The target is a carrier domain-containing protein from the FCB group.

Target sequence: MATGTWEKLRMLVSKQFSIHQRHIKPDTNIYADLGADELDILNLSIRVEETFNIHIPNEKLATLRGRAEGIVALIATLSCEQRPARTLGTLNSQGK

Starting binder: SNPFSEGDAALERAIRPLIRAGDYDALKRLVRRYAKSPEERARLLAKVLMIMREVAAERKAAQ

All structures here are computed, and every verdict on binding is a prediction from a modeled interface, not a measurement.

## Mutant 1: A46->M

A46 sits on helix 3 of the binder and makes no lasting contact with the target. With A46->M, the binder ends up with better predicted binding, and this becomes the working design.

The methionine just grazes target L42, N58 and L61. Its longer side chain probably covers a little surface that alanine cannot reach, though such light contacts make that a tentative explanation.

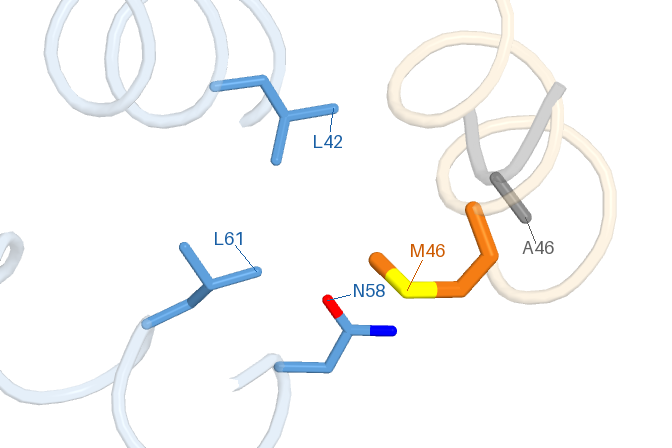
A46->M, with the old side chain in gray, the new one in orange, and target L42, N58 and L61 in blue. These views use one predicted model apiece and draw its polar contacts as dashes; some don't hold up in repeat predictions, and the text doesn't count them.

## Mutant 2: K28->W

On binder helix 2, K28 lies against target D37 and L39 and forms salt bridges with D37 and D40. In models of the complex, the K28->W mutant binds far less favorably than the working design, so lysine stays.

No reliable bound arrangement emerges, leaving no new contacts to inspect. Presumably a bulky, neutral ring is a poor substitute for a flexible cation that pairs with both aspartates.

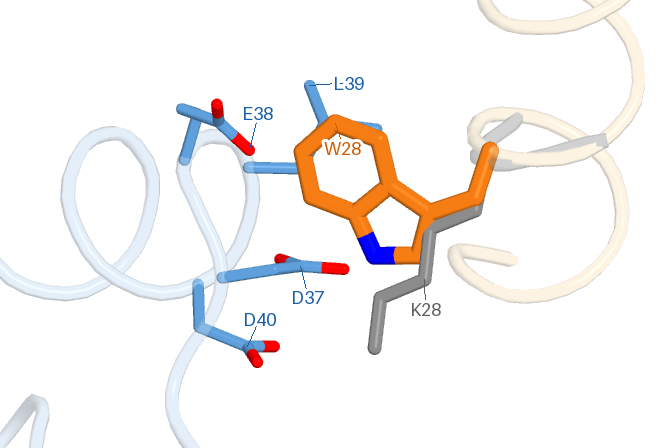
K28->W laid onto the earlier design's pose, with target D37, E38, L39 and D40.

## Mutant 3: Y24->M

Y24, also on binder helix 2, rests against target N43 and hydrogen bonds to it. Under Y24->M, predicted affinity rises sharply, and the mutation joins M46 in the working design.

Methionine gives up the hydrogen bond but touches both L39 and N43 of the target. Binder V31 and V48 now reach L39 too, while binder R59 comes near target R47, a potentially repulsive pairing. A flexible side chain may let the helices close around L39, burying enough nonpolar surface to outweigh those costs.

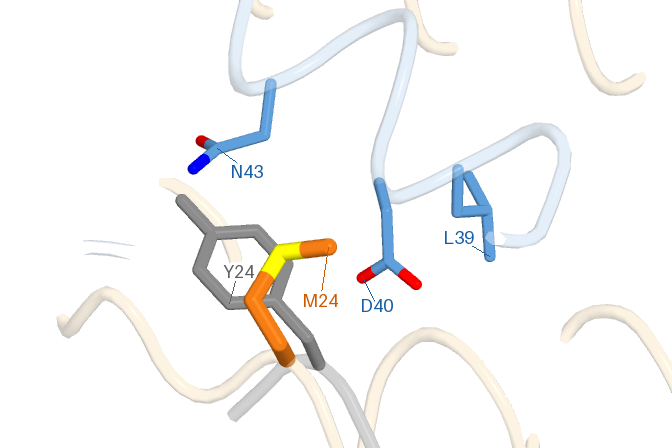
Y24->M beside target L39, D40 and N43.

## Mutant 4: S5->K

S5 lies in a loop near the binder's N terminus, without any regular contact with the target. The computed verdict on S5->K is a roughly equivalent binder, and the mutation is not kept.

Lysine finds no steady partner either. The binding site has several acidic residues, but the added positive charge seems too distant to benefit from them.

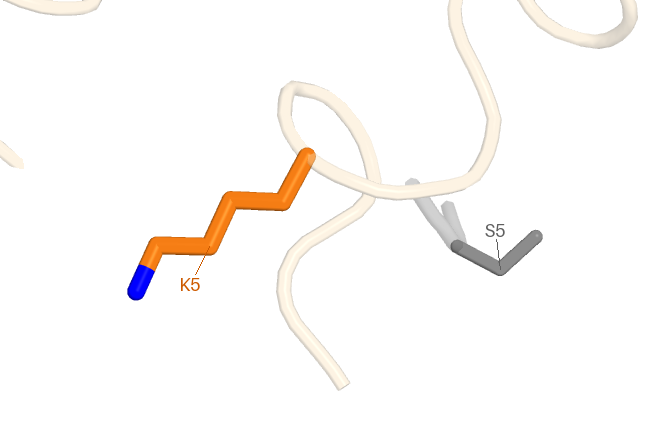
S5->K with the old binder laid onto the new pose and no target residue near enough to draw.

## Mutant 5: A9->P

A9 belongs to binder helix 1 and does not engage the target. With A9->P, the binder is predicted to bind about as well as before, and alanine is retained.

Proline also stays out of the interface. It usually disturbs a helix, so any distortion here apparently has little effect on the binding surface.

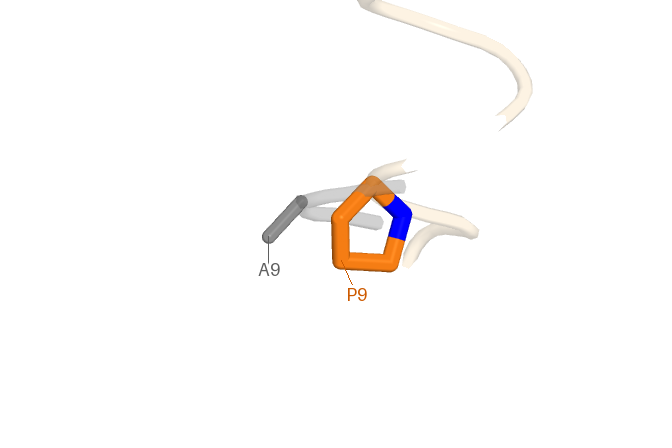
A9->P, with no target residue close enough to show.

## Mutant 6: V48->L

V48, on binder helix 3, is among the side chains gathered around target L39. In the modeled complex, V48->L binds less favorably than the working design and is set aside.

Although larger, leucine only brushes L39. Binder L49 gains contact with target I46, and binder M52 trades target N43 for L39. Meanwhile binder V31 leaves L39, and binder K60 loses its hydrogen bond to target N53. The extra carbon and different branching seem to shift an interface that already fits closely.

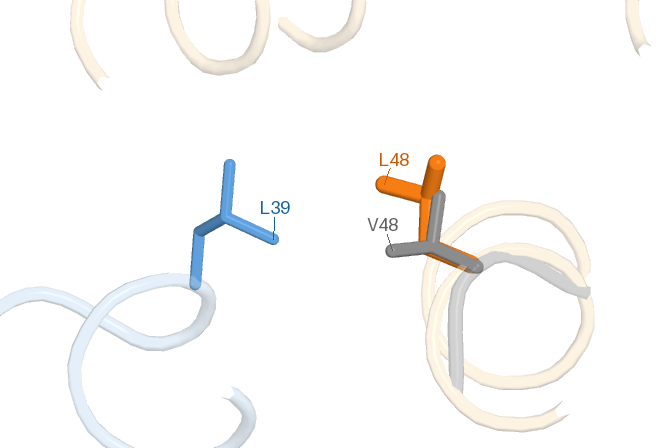
V48->L next to target L39.

## Mutant 7: R41->H

R41, on binder helix 3, forms a salt bridge with target E38. Under R41->H, expected affinity hardly moves, and the working design keeps arginine.

Histidine leans against E38 without forming the bridge. Either that contact compensates or the ion pair contributes little, as is common when water competes for the charges.

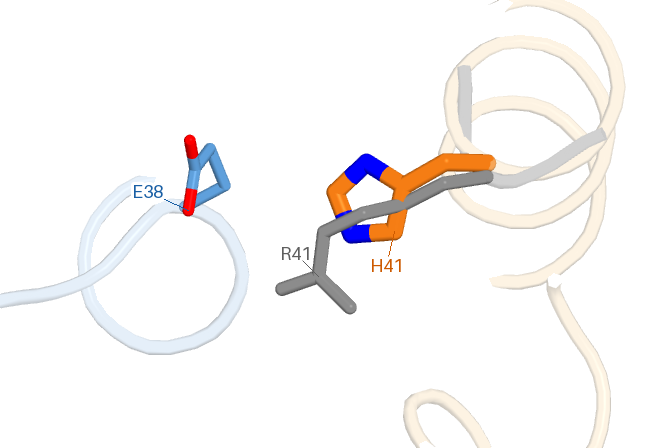
R41->H next to target E38.

## Mutant 8: L45->W

From binder helix 3, L45 contacts target E38, L39 and L42. The prediction for L45->W is a severely impaired binder, so the mutation is dropped.

Tryptophan touches the same residues, but binder M24 loses target N43, and binder V31 and V48 both lose target L39. The large indole probably acts as a wedge, holding its neighbors off the target.

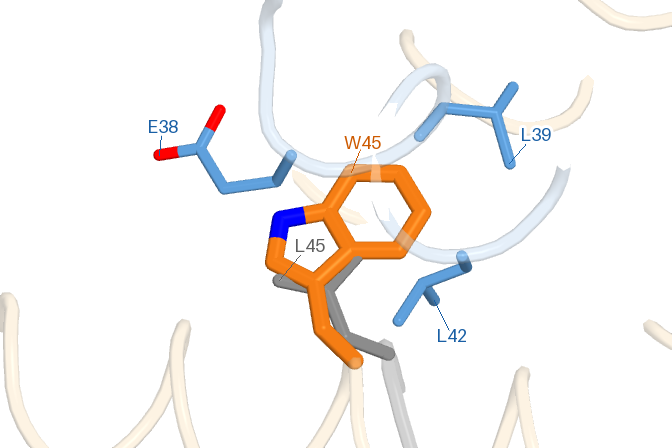
L45->W among target E38, L39 and L42.

## Mutant 9: L45->V

This mutation shortens the same binder leucine, which lies against target E38, L39 and L42. With L45->V, modeled binding ends up about where it was, and L45 remains in the working design.

Valine keeps E38 and L42 but no longer reaches L39, and binder L27 also loses its contact with that leucine. Taken with the tryptophan result, this suggests that the position tolerates a little missing volume much better than a large excess.

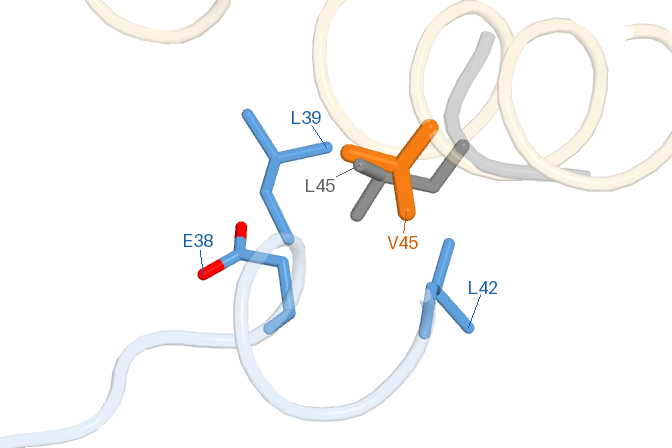
L45->V among target E38, L39 and L42.

## Mutant 10: K28->E

Binder K28 pairs with target D37 and D40 while also touching L39. In the calculations, K28->E binds far less favorably than the working design and is discarded.

The model cannot place this mutant on the target with any certainty. Glutamate would remove the salt bridges and face the aspartates with their own charge. Since neutral tryptophan also fares badly, loss of the positive charge is a plausible common cause.

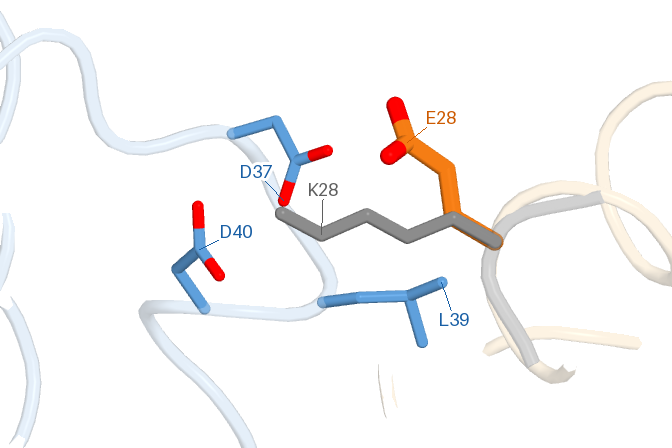
K28->E laid onto the earlier design's pose, with target D37, L39 and D40.

## Mutant 11: L27->V

L27 extends from binder helix 2 to target L39. Under L27->V, predicted affinity falls steeply, so leucine stays.

Valine still touches L39, and the contacts do not explain the drop. Its lower helix propensity or poorer packing within the binder might contribute.

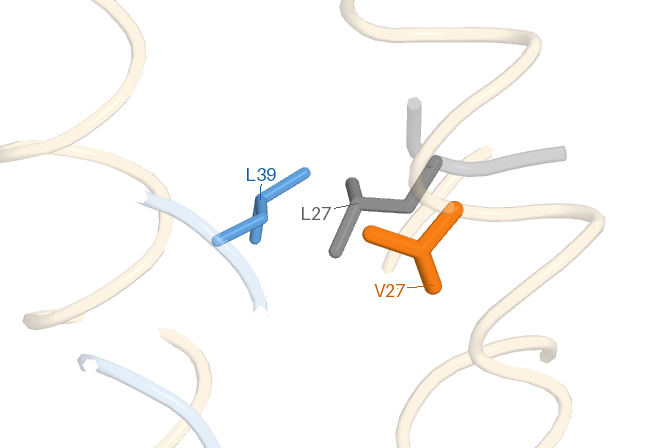
L27->V next to target L39.

## Mutant 12: A56->P

A56, late in binder helix 3, sits against target E50. For A56->P, the modeled verdict is a much weaker binder, and the working design is unchanged.

Proline still meets E50, and binder L49 picks up target I46. However, binder L27 loses target L39, binder R59 loses its salt bridge to E50, and binder K60 loses its hydrogen bond to target N53. Proline lacks the backbone NH that a helix needs, so it probably bends or frays a segment that, unlike the one around A9, contacts the target directly.

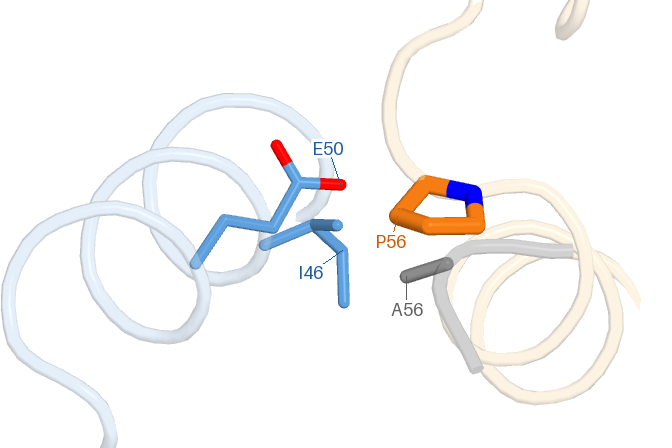
A56->P beside target I46 and E50.

## Mutant 13: M52->I

M52, on binder helix 3, lies across target L42, N43 and I46. With M52->I, the binder ends up far worse in predicted binding, and methionine is kept.

The binding geometry is too uncertain to assign contacts. Isoleucine is also hydrophobic, which points to shape: a shorter side chain branched near the backbone may be unable to follow the target helix as methionine does.

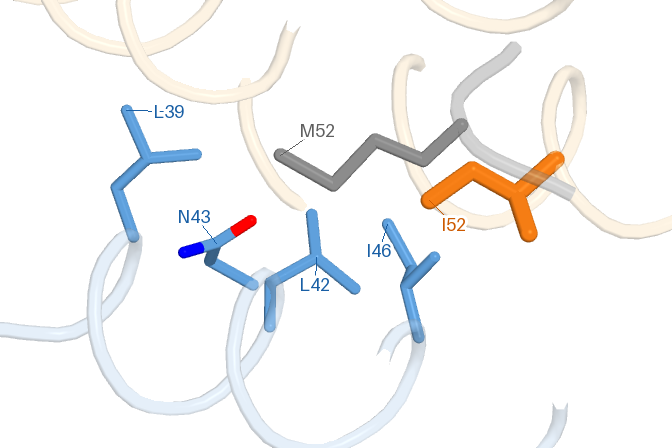
M52->I with target L39, L42, N43 and I46.

## Mutant 14: M24->F

Binder M24 touches target L39 and N43, and this mutation returns an aromatic ring to the position. In the computed complex, M24->F binds far less favorably than the working design and is not adopted.

Phenylalanine keeps both contacts and adds target D40, while the salt bridge from binder R59 to target E50 disappears. Both tyrosine and phenylalanine trail methionine by a wide margin, so the rigid ring is a likelier obstacle than tyrosine's hydroxyl.

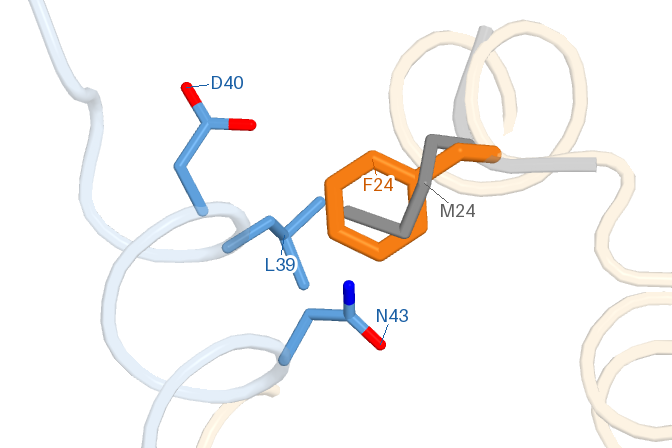
M24->F beside target L39, D40 and N43.

## Mutant 15: M24->Q

Here binder M24, with its contacts to target L39 and N43, gives way to a polar residue of similar length. Under M24->Q, expected affinity declines, so methionine remains.

Glutamine only skims N43 and misses L39. Binder V48 also loses L39, and binder R59 loses its bridge to target E50. Flexibility alone appears insufficient, probably because an amide is a poor partner for the target leucine.

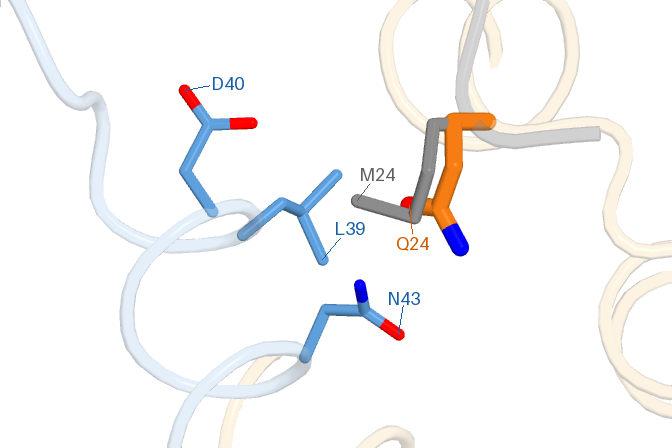
M24->Q beside target L39, D40 and N43.

## Mutant 16: V48->N

Binder V48 presents a small nonpolar surface to target L39. The predicted verdict on V48->N is a weaker binder, and valine is retained.

Asparagine still contacts L39, but binder L27 no longer does. The salt bridges from binder K28 to target D37 and from binder R59 to target E50 are also lost. An amide in this nonpolar cluster probably pays a price for shedding water and unsettles the surrounding fit.

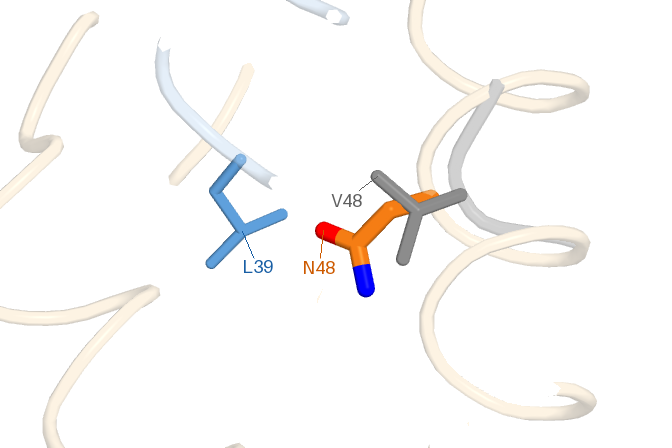
V48->N next to target L39.

## The final design and what the target favors

The best design carries Y24->M/A46->M. It is predicted to bind far better than the starting binder, and its interface is modeled with confidence.

Final binder: SNPFSEGDAALERAIRPLIRAGDMDALKRLVRRYAKSPEERARLLMKVLMIMREVAAERKAAQ

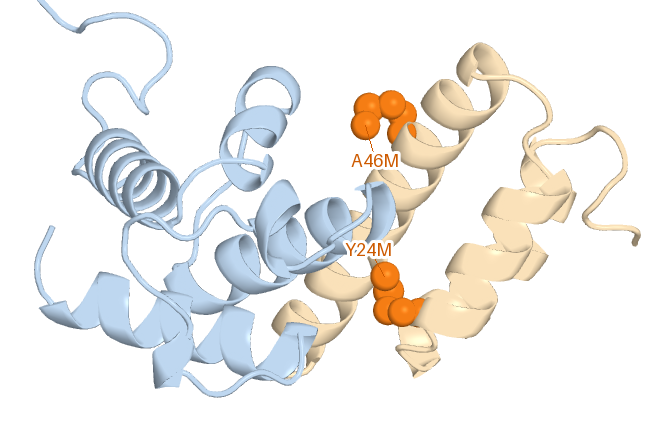
The final complex, with the target in pale blue, the binder in pale orange, and the side chains changed by Y24->M/A46->M as orange spheres.

The predictions favor a closely fitted nonpolar surface on binder helices 2 and 3. Binder M24, L27, V31, L45 and V48 surround target L39, while binder L45, L49 and M52 cover target L42. Among the residues tried, flexible methionine does best at binder positions 24 and 52 and improves on alanine at 46. Position 27 prefers leucine, 48 prefers valine, and 45 accepts either.

Around that patch, the models favor lysine at binder position 28, facing target D37 and D40. Binder R53 links to target E49, N58 and the backbone of I56, while binder R59 and K60 reach target E50 and N53, respectively. These three binder residues, like V31 and L49, are not mutated here, so their individual worth is unknown. The salt bridge from binder R41 looks replaceable, and the mutations at binder positions 5 and 9 make little difference.

On the binder, the predictions argue against aromatic rings at 24, tryptophan at 45, polar amides at 24 or 48, loss of the lysine at 28, and proline at 56. Even conservative hydrophobic swaps at 27, 48 and 52 weaken predicted binding, so side-chain shape needs as much care as polarity.